A binder for this site on a CoA-binding protein from the FCB group has a mixed chemical problem to solve. The surface combines nonpolar side chains, glycine- and proline-containing loops with exposed backbone, and charges of both signs. Every structure and binding effect here is a model prediction, and experiments might show something different.

Target sequence: MEIQQAITTFLSAPAFAVAGASKNRSKYGNKILRCYLQNGRTAFPINPGCSDVEGHKCYTSISALPEPIESLSIITSPDVTARVVEEAIKSCVRNIWMQPGATHAGAIQRAEDAGLNVISGGPCVLVVLGYQEEA

Starting binder: SIIEEIKKLLEKFKSPPYYWYLIYYLKEIRDELKKNGVKSKEDKELLKFIEKNLKILDKKWKKFEKEMAKMLKEDEAYWNGGGGDDDDDN

This is the structural model for those sequences.
């Protein structure tokens, strides 16, 4: 699948989740959530260490989300990414976007073997959606 | 010219997340150029320009990706529920 087609497929979902969301506005986990929100998209933050991000309830895991989510943004350390991907394979997630620095080669292989659409290795959702820091 | 268009893109898109897209774009031009044959002086000049900039961008991209992975590792305790990464950036 061409990388552009993989991105288009990912973004076609009605709602998104951000694993590695952060309350800290200087961190990419926060910027990614805000990127979805400023583009009019429904997005759910996932971080077991947070209760709230940008005024939105923060969930502990994919299974705790309030609705089935097909497209998952991942902005976590590579070891955490591997754990998140194993959970995603068991869920309704069909599309995974590992941000720069968040990739894990084994997790990519696992997700692809499970038939998931995987974006990794360079693409950044902030670039694709045109993130504006000052909204 | 194609070279001048590429120079404008390189100047406009200096932020590190864009490096991957610039690399992708330059590789597409390079591959198309090679597919059609590198015949003219202009083709050879374009190929040389692209190859030079791909080397520069690849180095910058690898540095950025390494820095991002390091920052995410530093935040790992936050994900594991062990640390206060709850504060807004001051």
């Amino acid at each position: 699948m061409e990388i552009q087609q993989a991105i288009t497929t990912f973004l076609s979902a009605p709602a998104f989740a951000v694993a590695g969301a952060s309350k800290n506005r200087s961190k990419y986990g926060n910027k990614i959530l805000r990127c979805y929100l400023q583009n009019g998209r429904t997005a759910f933050p996932i971080n077991p260490g947070c209760s709230d991000v940008e005024g939105h309830k923060c969930y502990t895991s994919i299974s705790a989300l309030p609705e089935p989510i097909e497209s998952l943004s991942i902005i976590t350390s590579p070891d955490v990414t591997a754990r998140v991907v194993e959970e995603a394979i068991k869920s309704c997630v069909r599309n995974i976007w590992m941000q720069p620095g968040a990739t894990h080669a084994g997790a990519i292989q696992r997700a692809e073997d499970a038939g998931l659409n995987v974006i990794s290795g360079g693409p950044c959702v902030l670039v694709v959606l045109g993130y504006q820091e000052e909204a | 010219s194609i070279i001048e268009e590429i120079k404008k893109l390189l100047e406009k898109f200096k932020s590190p997340p864009y490096y991957w897209y610039l690399i992708y774009y330059l590789k597409e031009i390079r591959d198309e150029l090679k597919k059609n044959g590198v015949k003219s002086k202009e083709d050879k000049e374009l190929l040389k320009f692209i190859e030079k900039n791909l080397k520069i961008l690849d180095k910058k991209w690898k540095k950025f990706e390494k820095e991002m992975a390091k920052m995410l590792k530093e935040d790992e305790a936050y994900w594991n529920g062990g640390g206060g990464d709850d504060d807004d950036d001051n």

The binder starts with two helices against the target. Helix 2 lies by target I3 and the stretch from G121 to V127. Helix 3 runs past target P100 and sets binder W79 among target A19, I46, P48, V80 and V84.

Introduce W20L and what you get is a predicted decline in binding. Binder W20, in helix 2, rests against target I3, G122 and P123 and hydrogen-bonds to the G121 backbone. Leucine, smaller and without a side-chain donor, keeps only G122. Tryptophan stays.

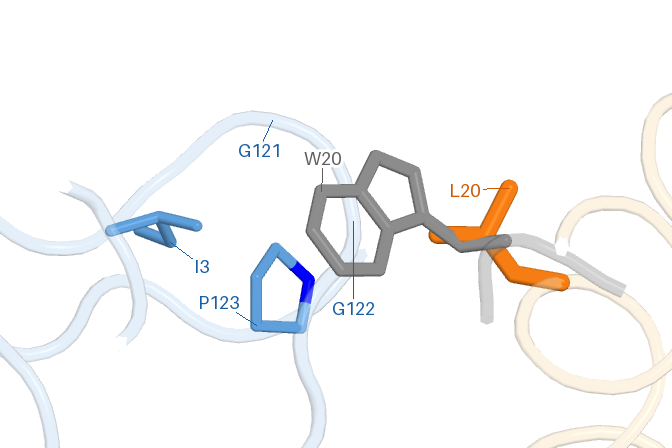
W20L beside target I3, G121, G122 and P123, with the old side chain gray, the new one orange and target residues blue. The close-ups each come from a single predicted structure, whose polar contacts are dashed; a bond that most other predictions lack is treated as absent in the text.

The helix 3 mutation M68F in the binder greatly weakens predicted binding. Methionine lies against target Y28, whereas the phenylalanine variant cannot be placed reliably on the target. A rigid ring may not fit where a flexible chain does, but there are no trustworthy contacts to check this against.

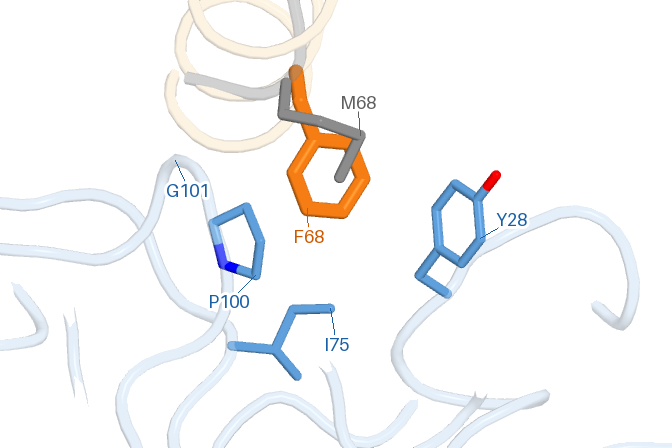
M68F with target Y28, I75, P100 and G101.

Here is the call for W20E: predicted binding is sharply down. Glutamate touches only target G122, and neighboring binder Y21 loses its hold on target P123 and the C124 backbone. New contacts from binder P17 and F64 to target Y28 do not compensate. A charge on this largely nonpolar patch probably adds to the cost of losing the ring.

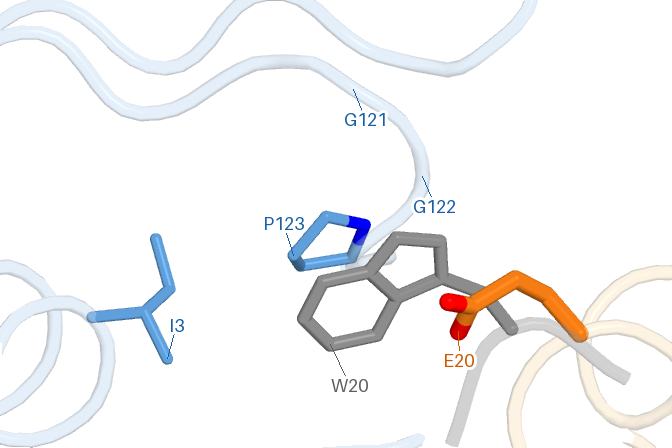
W20E with target I3, G121, G122 and P123.

Introduce E76T in helix 3 and there is essentially no shift in computed binding. Binder E76 touches target V80 but sits near the like charge of target D79. Threonine instead meets target T76 and hydrogen-bonds to target S77. The exchange looks attractive, yet brings no clear gain, so the starting binder remains the best design so far.

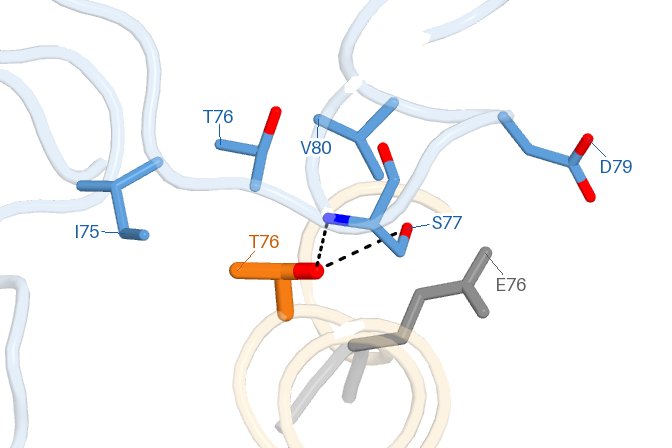
Binder E76T with target I75, T76, S77, D79 and V80.

The mutation D87N, in the binder's tail loop, leaves predicted binding about as is. Both aspartate and asparagine merely graze target K23, so this charge seems to contribute little.

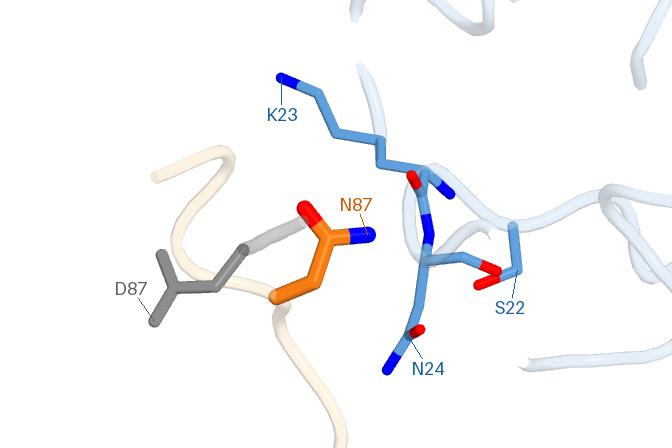
D87N with target S22, K23 and N24.

For G84S together with D85E, the call is that predicted binding is up. Previously, these tail positions hardly engaged the target. Now binder S84 hydrogen-bonds to the target G49 backbone, while binder E85 forms a salt bridge with target K27, touches C50, and hydrogen-bonds to S22 and the backbones of K23 and G49. Binder D86 also gains a salt bridge to target K23. The tail appears to settle onto these polar loops, though neither mutation can be credited alone. Both are carried forward.

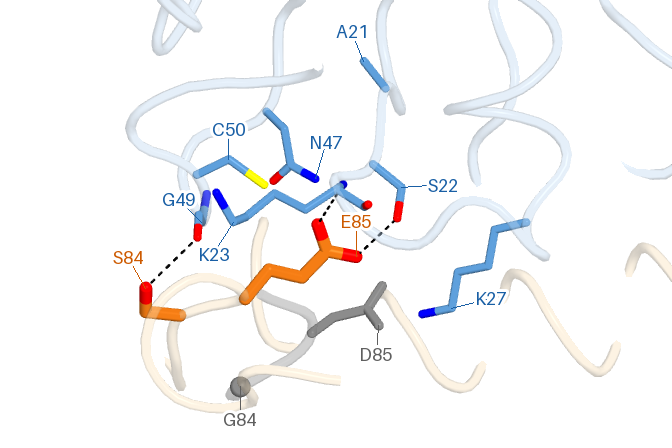
G84S and D85E with target S22, K23, K27, G49 and C50.

Introduce A69Y and N80L, both in helix 3, and modelled binding hardly moves. Tyrosine reaches target P78, where alanine only brushed G101, while leucine gives up asparagine's hydrogen bond to target R83. The salt bridges from binder K73 to target D79 and binder E85 to target K27 also disappear. Gains and losses may cancel, and the pair is not kept.

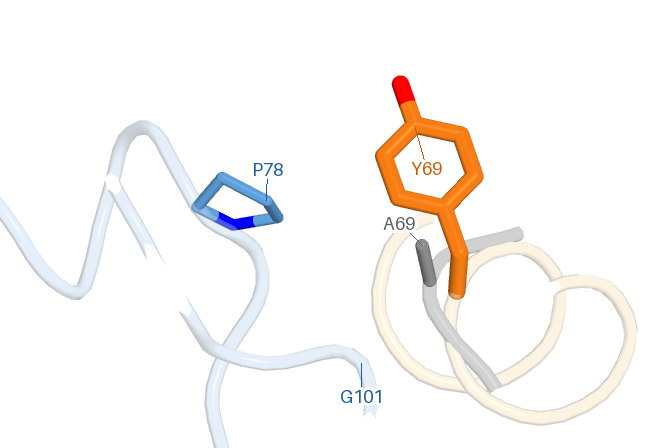
A69Y with target P78 and G101.

The mutation W20L, now in the binder with the altered tail, again weakens predicted binding. Leucine loses the hydrogen bond to target G121 and the contact with P123, and binder Y21 loses target P123 and its bond to the C124 backbone. The tail's added contacts apparently do not make the indole dispensable.

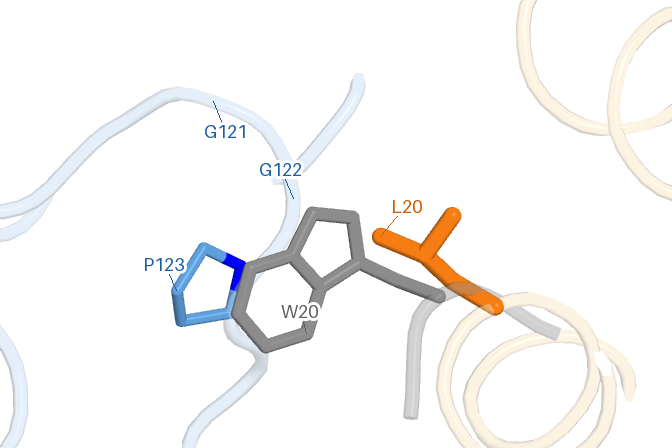
W20L with target G121, G122 and P123.

Here is the call for W20V: predicted binding is down. Valine, like leucine, reaches only target G122. Hydrophobicity alone seems insufficient at a position where tryptophan's broad ring spans several loop residues.

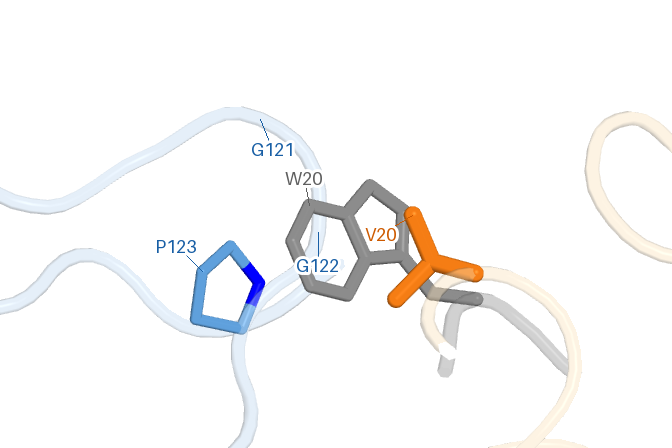
W20V with target G121, G122 and P123.

Introduce Y24L in helix 2 and you get no real shift in predicted binding. Tyrosine leans on target M1, and leucine finds no lasting partner. A contact with the very end of the target chain may be worth little. Tyrosine is retained.

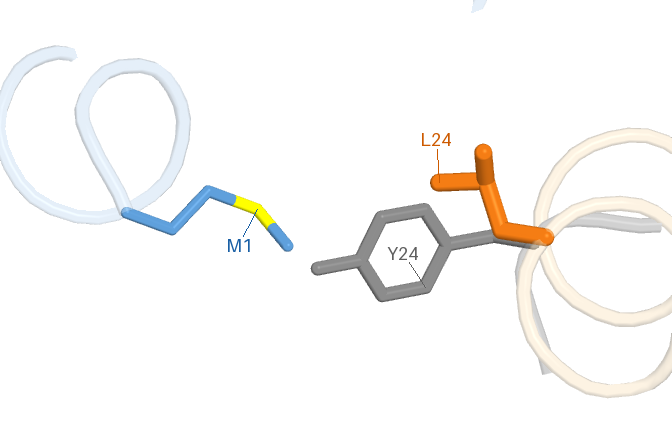
Y24L with target M1.

The paired mutations F64L and D86N in the binder weaken computed binding. In helix 3, F64 lies against target Y28 and P100. In the tail, D86 pairs with target K23, touches C50 and hydrogen-bonds to S51, albeit near the like charge of D52. Neither replacement keeps a stable contact, and binder S84 loses its bond to target G49. With two regions disturbed, this variant cannot apportion the loss.

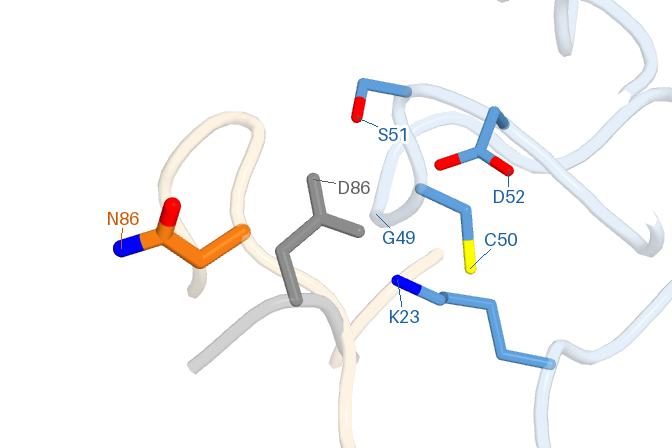
D86N with target K23, G49, C50, S51 and D52.

The call for E85Q is that predicted binding is flat. Glutamine keeps the contact with target C50 but drops the salt bridge to K27 and the hydrogen bonds to S22, K23 and G49. The contacts do not explain why this costs so little, and the result cautions against crediting the earlier tail gain to that salt bridge. Glutamate stays.

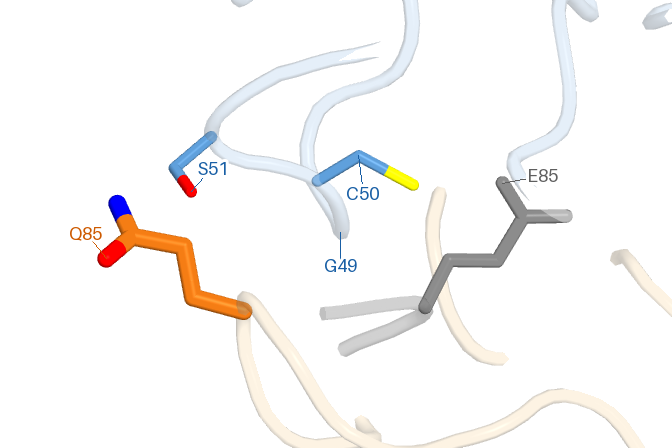
E85Q with target G49, C50 and S51, the old binder laid onto the new pose.

Introduce Y21T and what you get is a predicted improvement in binding. In helix 2, tyrosine touches target P123, V127 and V128 and hydrogen-bonds to the C124 backbone, while threonine keeps just V127. Lost contacts do not account for a gain, though a compact side chain may let the helix sit more comfortably. Y21T joins the best design so far.

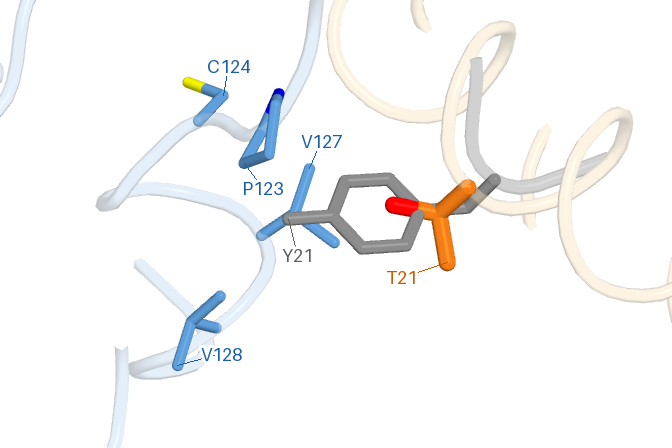
Y21T with target P123, C124, V127 and V128.

The helix 3 mutation W61L in the binder strengthens predicted binding. Tryptophan presses on target P100 and G122, whereas leucine only skims G121 and G122. Around it, binder W20 gains target I3, binder Y24 gains target Q4, and binder E65 gains target P100. Meanwhile, binder W20 loses its hydrogen bond to target G121, and binder L72 loses target G101. Removing bulk plausibly lets the helices reseat. W61L is carried forward.

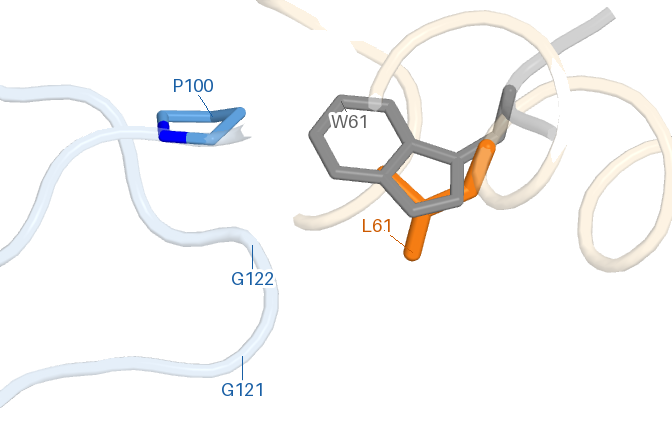
W61L with target P100, G121 and G122.

Here is the call for A69Q: modelled binding is flat. This helix 3 alanine now touches target P78 and G101, and glutamine reaches the same partners. Binder K73 loses its salt bridge to target D79, and binder E76 slips off target V80. The extra length seems to offer nothing, so alanine remains.

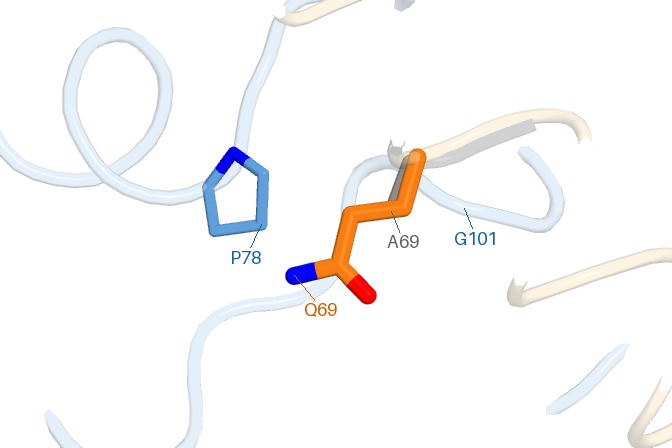
A69Q with target P78 and G101.

Introduce F64L alone and predicted binding declines. Phenylalanine sits against target P100, which leucine scarcely reaches, and binder P17 loses target Y28 and C124. Aromatic faces often pair well with proline rings, which may be the advantage here. F64L could therefore explain some of the earlier loss with D86N, although that does not show D86N to be harmless.

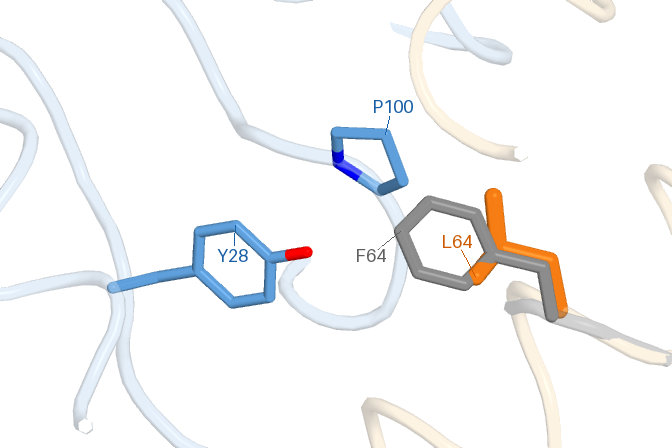
F64L with target Y28 and P100.

The best design overall carries Y21T, W61L, G84S and D85E. It is predicted to bind far better than the starting binder, with a confidently modelled interface.

Final binder: SIIEEIKKLLEKFKSPPYYWTLIYYLKEIRDELKKNGVKSKEDKELLKFIEKNLKILDKKLKKFEKEMAKMLKEDEAYWNGGGSEDDDDN

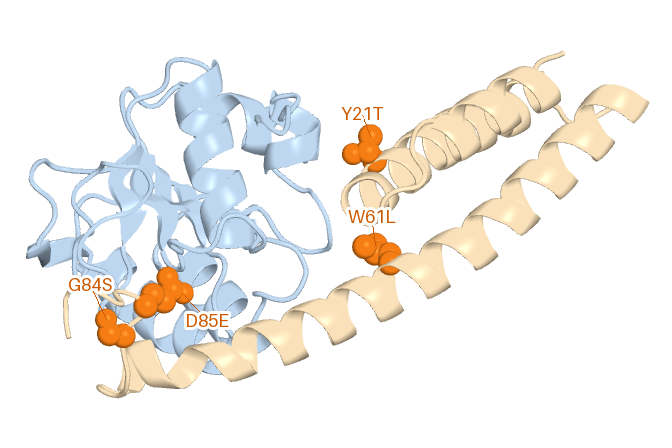
The whole final complex, with the target pale blue, the binder pale orange and side chains that differ from the start as orange spheres.

The predictions favor aromatic rings at two binder positions: W20 against target I3, G122 and P123, and F64 against target P100. They also favor flexible M68 beside target Y28, and smaller residues at binder 21 and 61, where threonine and leucine outperform the original rings. Binder L72, against target I75 and A102, and binder W79, in its largely nonpolar pocket, make extensive contacts, though neither is tested by mutation.

In the tail, the predictions favor polar side chains along the target loops around K23 and G49, with binder S84, either glutamate or glutamine at 85, and D86 left in place. They argue against aliphatic or acidic replacements at binder 20, leucine at 64 and phenylalanine at 68, and show no benefit from enlarging 69. Size has to suit each position, since more contacts from one side chain do not reliably mean stronger predicted binding.